# Substitutions in a minibinder against a Thioclava BON domain-containing protein

This site on a BON domain-containing protein from Thioclava asks a binder to cover nonpolar side chains while accommodating the charged groups among them. Prolines are interspersed with acidic residues along one loop, while leucines and valines lie in and around the strands. The starting binder has 67 residues and two helices.

Target sequence: MTENGDEKDVRVVRSDLAEPSRPEGYHGVEQPIMPEPPEQPDRVMRDEELSPAVKGALESDGRIDMSHVLIVVDEGVVTLKGTIGLEFQRTLADALAQEVRGVLLVQNQIEVIPA

Starting binder sequence: SAAAELREYERRWSRFRIRRYWRLKKRLMRKYKAAGGRDPQLLQLAKMAKARARRLQREHRARFGNQ

Predicted complex (target, then binder):
Amino acid sequence: MTENGDEKDVRVVRSDLAEPSRPEGYHGVEQPIMPEPPEQPDRVMRDEELSPAVKGALESDGRIDMSHVLIVVDEGVVTLKGTIGLEFQRTLADALAQEVRGVLLVQNQIEVIPA
Amino acid sequence: SAAAELREYERRWSRFRIRRYWRLKKRLMRKYKAAGGRDPQLLQLAKMAKARARRLQREHRARFGNQ
């Protein structure tokens, strides 16, 4: 994690758990300080929160037609399904999903069907 | 100090991520065995989780030693 702009450890290549969205880190006095890692890591980011985050990341990029793409999340594993028109879009979807905080693995099942 | 606290925080999160990938690998292997040990997608996902855990362990040692 660590890695940068909070990305410190950040964040691209690191699909960390998201929580420290504001760990100002040190004596964030008002906040109970730096958040501790959870006891059960696989419950830190719930699927209900992760699915829209992945969808938002893919949509906000603007280069991917999401009309025929389905996102399925299961405890940090994101499966991308459906069809897309260009190979670079398939690769980009995979890369963008991997950068979303909380994503552990991406399984890319998108098929490229040229127009 | 703030710097020391930040470094300790980063160390804990690094270990947390490692542990999360090992638990994921374990869960995926249980699903793989429950599916009859023949689902190549589950096996592939378990191998990916293991590879990520091992990479993160190497990065952790480079940054923090064996702590």

All structures and binding effects here are predictions, and none of the binders was made or assayed.

Initially, helix 1 of the binder places Trp13 and Phe16 against target prolines, and Tyr21 and Leu24 against target Leu104 and Leu105. Its Arg27 and Lys31 meet the acidic target pair Asp74 and Glu75. From helix 2, binder Arg52 hydrogen-bonds to the backbone of target Leu104. Each mutant is compared with its parent, the best design up to that point.

## Arg12Gln

Arg12Gln, in helix 1, is predicted to weaken binding. Neither side chain touches the target consistently, but the binder moves, separating its Phe16 from target Pro41 and its Arg27 from target Asp74. The effect appears to be indirect.

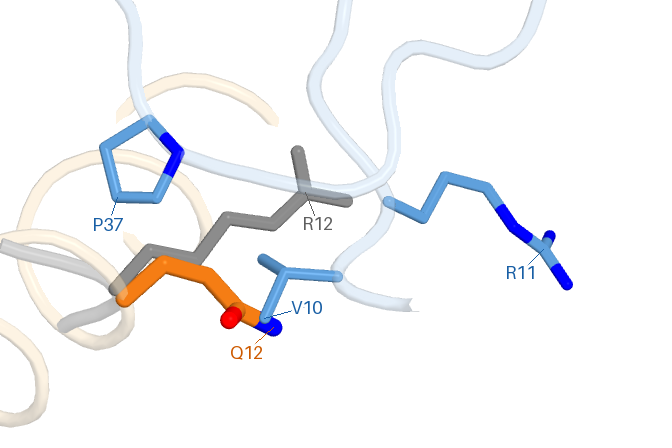
Arg12Gln near target Val10, Arg11 and Pro37, with the old side chain gray, the new one orange and target residues blue. In every panel, a dashed line is a polar contact in that particular model; the description keeps to bonds found in a majority of the models.

## Arg20Gln

The Arg20Gln mutant is predicted to bind more tightly and becomes the parent. This helix 1 position keeps its contact with target Leu104 and trades Leu17 for Pro41. As the binder shifts, its Tyr9 and Trp13 gain hydrogen bonds to the backbone of target Pro35, although its Arg27 loses the salt bridge to target Asp74. A shorter, neutral side chain may sit more easily among these nonpolar neighbors.

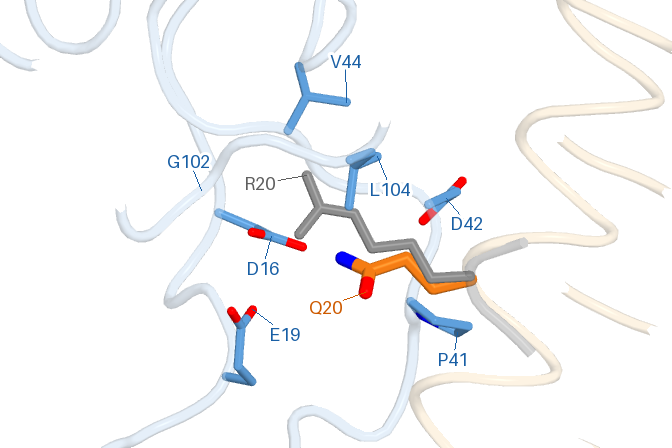
Arg20Gln with target residues including Pro41, Val44 and Leu104.

## Phe16Trp, Arg17Met, Arg19Val and Gln44Trp

Together, Phe16Trp, Arg17Met, Arg19Val and Gln44Trp underperform in silico. Binder Trp16 keeps target Pro37 and reaches Met45, but gives up Pro38 and Pro41. Binder Met17 touches target Leu104 instead of Glu19, while binder Val19 and Trp44 find no steady partner. Reduced coverage of target Pro41 may contribute, though no substitution can be singled out.

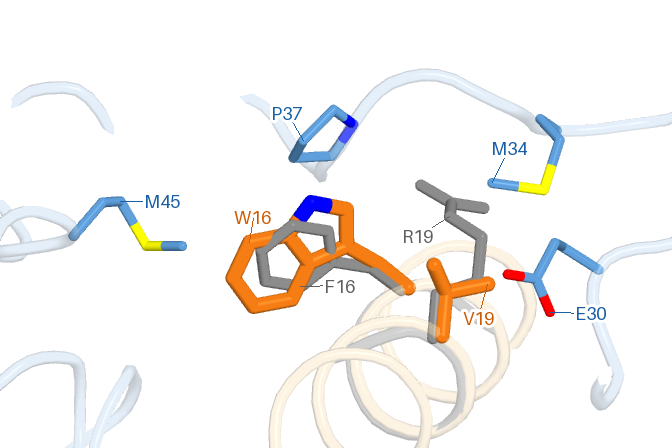
Phe16Trp and Arg19Val near target Met34, Pro37 and Met45.

## Gln20Trp

Predicted binding is much weaker with Gln20Trp. The parent's glutamine lies against target Pro41 and Leu104, whereas the mutant cannot be placed reliably. The indole ring may be too bulky, but there are no dependable contacts to confirm this.

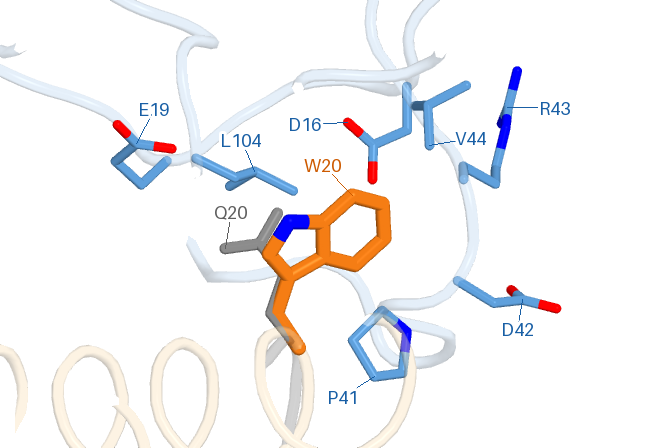
Gln20Trp overlaid on the parent's pose, near target Pro41, Val44 and Leu104.

## Tyr9Arg and Trp13Tyr

Tyr9Arg with Trp13Tyr comes out ahead in the prediction, and both are carried forward. These helix 1 positions give up their hydrogen bonds to target Pro35 and move along the loop. Binder Arg9 hydrogen-bonds to the backbone of target Pro37 and touches Glu39, while binder Tyr13 rests against target Pro38 and Pro41. Arginine plausibly suits the acidic loop, and aromatic rings stack well on proline, but the two contributions cannot be separated.

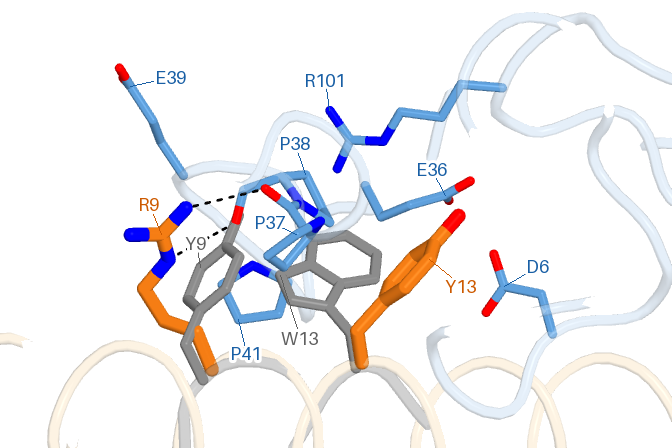
Tyr9Arg and Trp13Tyr beside target Pro37, Pro38, Glu39 and Pro41.

## Ala2Lys, Tyr13Thr, Phe16Glu and Arg52Asn

Combining Ala2Lys, Tyr13Thr, Phe16Glu and Arg52Asn is predicted to weaken binding. The binder adopts a different pose, with no steady contact from its Lys2 or Thr13. Its Glu16 touches only target Gln40, where phenylalanine covered Pro41 through Val44, and its Asn52 lacks the hydrogen bond to target Leu104. Any of these losses could matter.

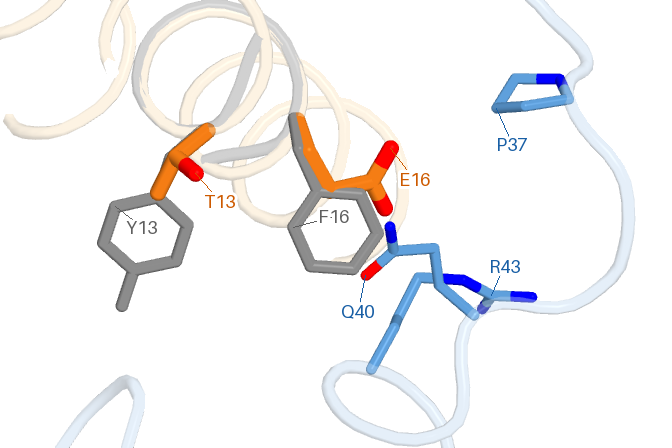
Tyr13Thr and Phe16Glu with target Pro37, Gln40 and Arg43.

## Arg63Asn

Arg63Asn leaves predicted binding essentially unchanged, so the parent stays. Neither residue holds a target contact from this position near the end of helix 2, which may explain the tolerance.

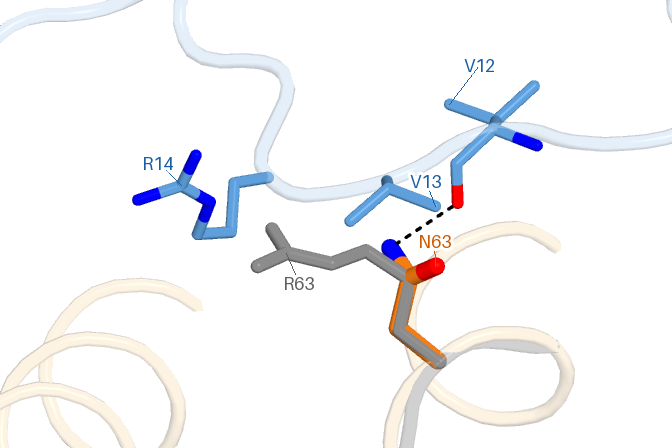
Arg63Asn with target Val12, Val13 and Arg14.

## Arg17Glu

The Arg17Glu mutant is predicted to bind more weakly. This helix 1 position has no steady partner before or after, yet binder Arg9 loses its hydrogen bond to target Pro37, and binder Arg12 leaves target Pro41. Charge reversal may be unfavorable near an acidic target, although direct contacts do not explain the result.

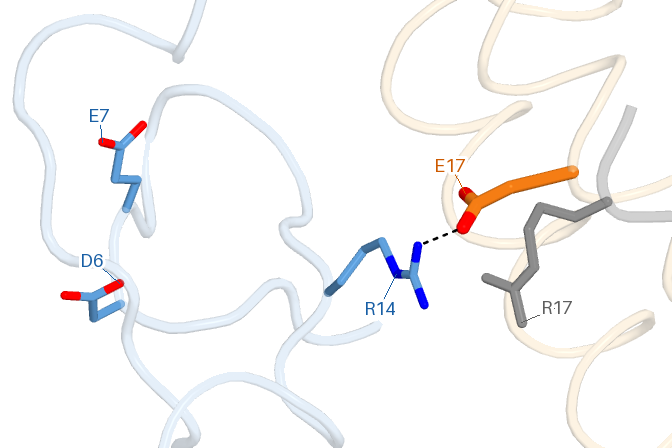
Arg17Glu with target Asp6, Glu7 and Arg14.

## Leu6Tyr, Glu10Thr, Phe16Asp and Lys31Gln

The mutant carrying Leu6Tyr, Glu10Thr, Phe16Asp and Lys31Gln comes out behind in the prediction. Binder Tyr6 and Thr10 still touch target Pro37, and the tyrosine adds a hydrogen bond to target Glu36. However, binder Asp16 loses the phenylalanine's loop contacts, and binder Gln31 cannot form the salt bridge to target Asp74. These losses probably outweigh the gains.

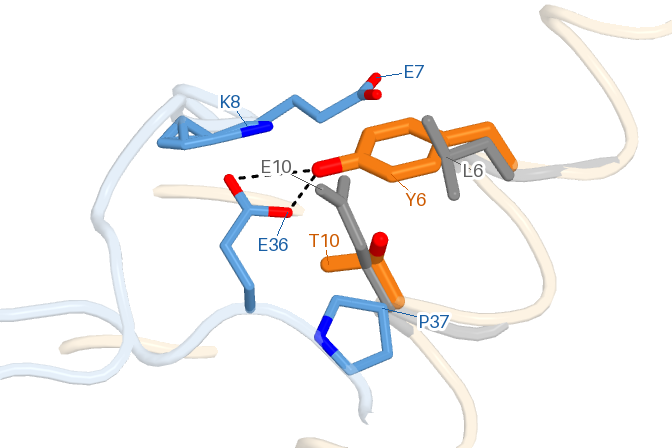
Leu6Tyr and Glu10Thr beside target Glu36 and Pro37.

## Glu10Gln, Leu45Gln, Met48Gln and Arg63Asn

With Glu10Gln, Leu45Gln, Met48Gln and Arg63Asn, predicted binding is stronger, and all four enter the parent. Binder Gln10, Asn63 and the unchanged Phe64 now reach target Met34. In helix 2, binder Gln45 and Gln48 preserve contact with target Leu105, and the former hydrogen-bonds to target Gln107. Glutamine offers both methylene groups and an amide, which may suit this partly polar strand. Arg63Asn alone makes little difference, and the gain cannot be assigned to one substitution.

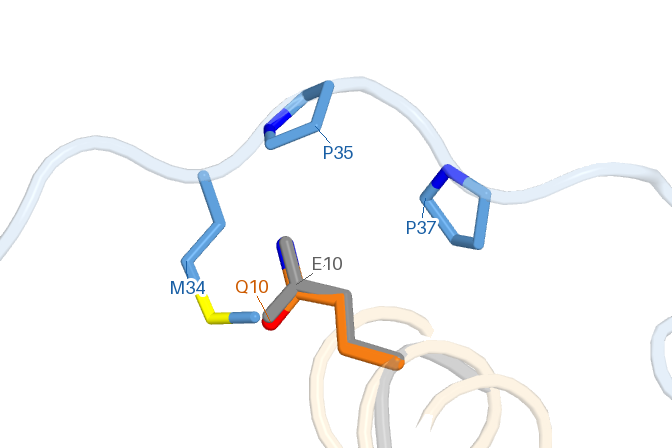
Glu10Gln beside target Met34, Pro35 and Pro37.

## Ala49Pro

Ala49Pro underperforms in silico. Proline meets target Leu105 more fully than alanine does, but binder Gln41 loses target Gln107 and binder Gln45 loses target Leu105. Lacking a backbone amide hydrogen, proline probably distorts helix 2.

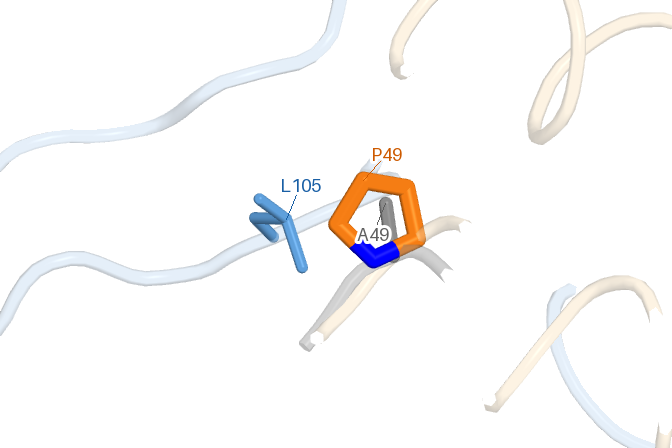
Ala49Pro beside target Leu105.

## Gln20Ser

Predicted binding is about the same with Gln20Ser, which is not retained. Serine touches target Leu104 as glutamine does. Taken with arginine and tryptophan, this suggests that the position favors neutral side chains of modest size.

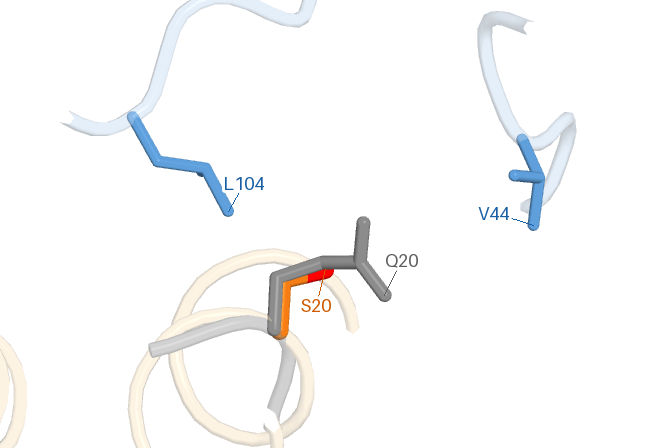
Gln20Ser with target Val44 and Leu104.

## Leu6Met and Arg52Thr

Pairing Leu6Met with Arg52Thr is predicted to weaken binding. Binder Met6 keeps target Pro37 and adds Glu36, but binder Thr52 loses both the hydrogen bond to target Leu104 and the contact with Leu105. Binder Leu24 also leaves target Val77 and Leu105. Threonine's short reach is a plausible cause, though it is not tested alone.

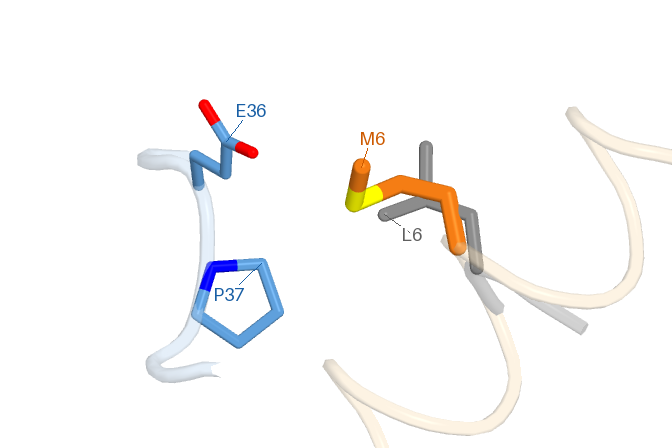
Leu6Met beside target Glu36 and Pro37.

## Lys31Arg

Lys31Arg comes out roughly level in the prediction, and the parent keeps lysine. Both residues form a salt bridge from helix 1 to target Asp74, so either positive group appears to serve.

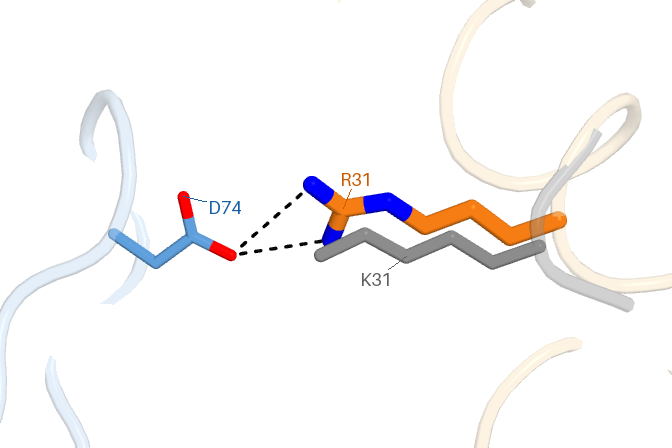
Lys31Arg beside target Asp74.

## Tyr13Met

The Tyr13Met mutant is predicted to bind far more weakly. Tyrosine covers target Pro38 and Pro41, whereas methionine only grazes target Asp42 and Arg101. Binder Leu6 and Arg9 also lose target Pro37, suggesting that the ring helps seat this part of helix 1 on the loop.

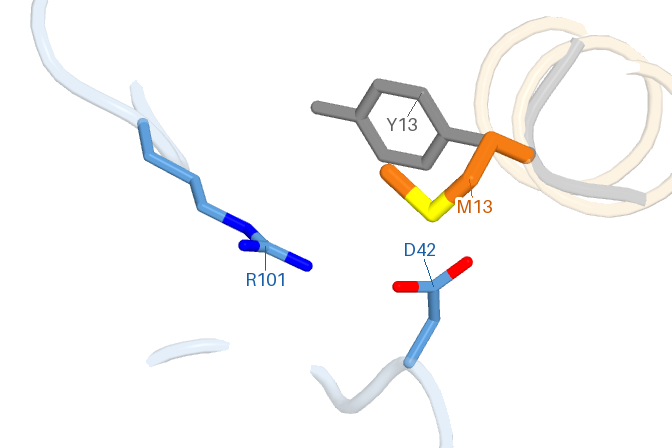
Tyr13Met with target Asp42 and Arg101.

## Arg12Tyr

Predicted binding is weaker with Arg12Tyr. Tyrosine preserves the contact with target Pro41, but the salt bridge to target Asp42 becomes a hydrogen bond. Binder Arg9 also loses its bond to the backbone of target Pro38. Since glutamine also falls behind here, positive charge may help even without a steady salt bridge.

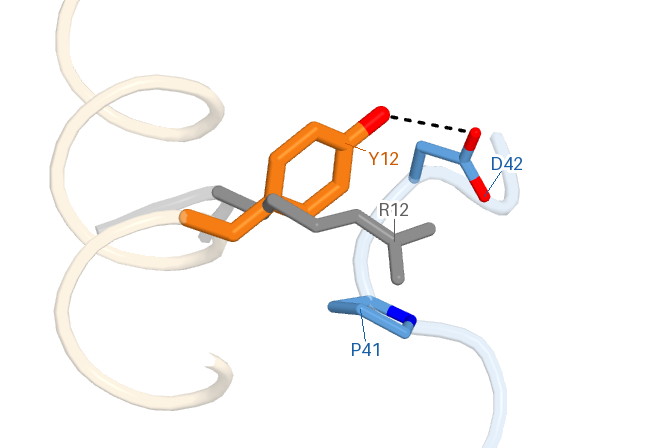
Arg12Tyr beside target Pro41 and Asp42.

## Tyr13Ser

Tyr13Ser comes out behind in the prediction. The binder takes a different pose, in which serine brushes target Asp42 and misses Pro38 and Pro41. A hydroxyl without the aromatic ring appears insufficient.

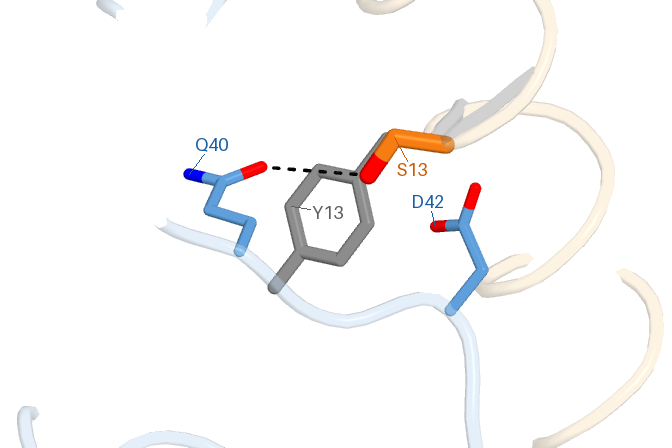
Tyr13Ser with target Gln40 and Asp42.

## Arg27Met, Gln48Met, Arg52Thr and Phe64Tyr

Arg27Met, Gln48Met, Arg52Thr and Phe64Tyr together are predicted to weaken binding greatly. Binder Met27 still touches target Glu75, but without arginine's salt bridge or backbone hydrogen bond. Binder Thr52 loses the bond to target Leu104, and binder Tyr64 scarcely reaches target Met34, although binder Met48 gains target Gln107. Removing polar anchors from both helices may explain the large effect.

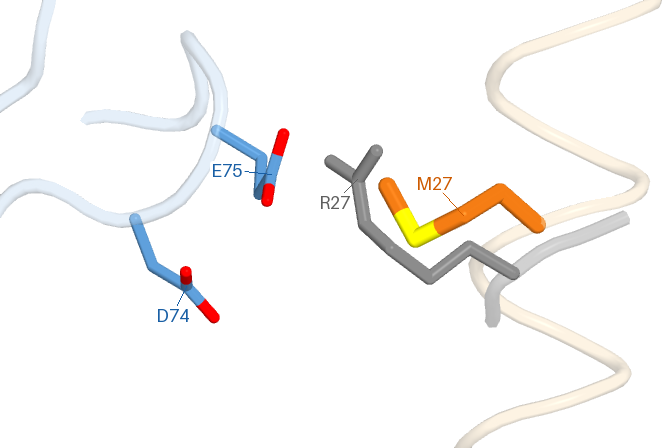
Arg27Met beside target Asp74 and Glu75.

## The resulting design and the target's preferences

The best design carries Tyr9Arg, Glu10Gln, Trp13Tyr, Arg20Gln, Leu45Gln, Met48Gln and Arg63Asn. Its predicted binding is much stronger than that of the starting binder, and its interface is modelled with confidence.

Final binder sequence: SAAAELRERQRRYSRFRIRQYWRLKKRLMRKYKAAGGRDPQLLQQAKQAKARARRLQREHRANFGNQ

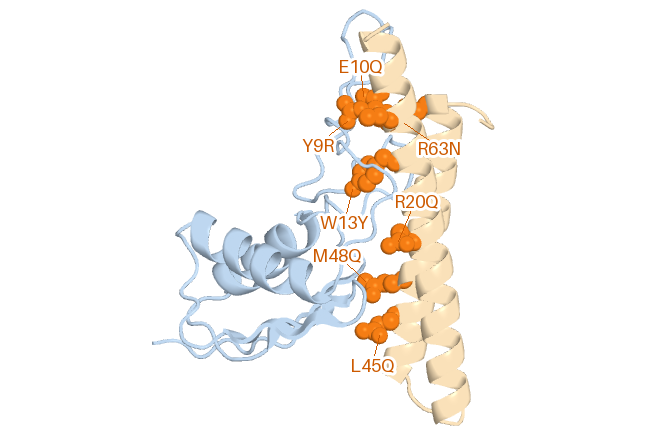
The final complex, with the target pale blue, the binder pale orange and side chains that differ from the start as orange spheres.

Along the target's proline-rich loop, the predictions favor aromatic binder residues flanked by positive charge. Binder Tyr13 covers target Pro38 and Pro41, and binder Phe16 spans target Pro41 through Val44, though only position 13 is probed alone. Binder Arg9 bonds to the loop backbone, while binder Arg12 and Arg19 pair with target Asp42.

Around target Leu104 and Leu105, the favored binder combines nonpolar contact from its Leu24 with backbone hydrogen bonds from its Tyr21 and Arg52, and has glutamine or serine at position 20. Its helix 2 glutamines meet target Leu105 and Gln107. Target Glu75 and Asp74 are matched by arginine at binder position 27 and lysine or arginine at 31.

In the binder, the predictions disfavor a nonaromatic residue at 13, bulk at 20, loss of charge at 12, glutamate at 17 and proline at 49. Acidic residues at 16 and short side chains at 52 also look unfavorable, although that evidence comes only from combined substitutions.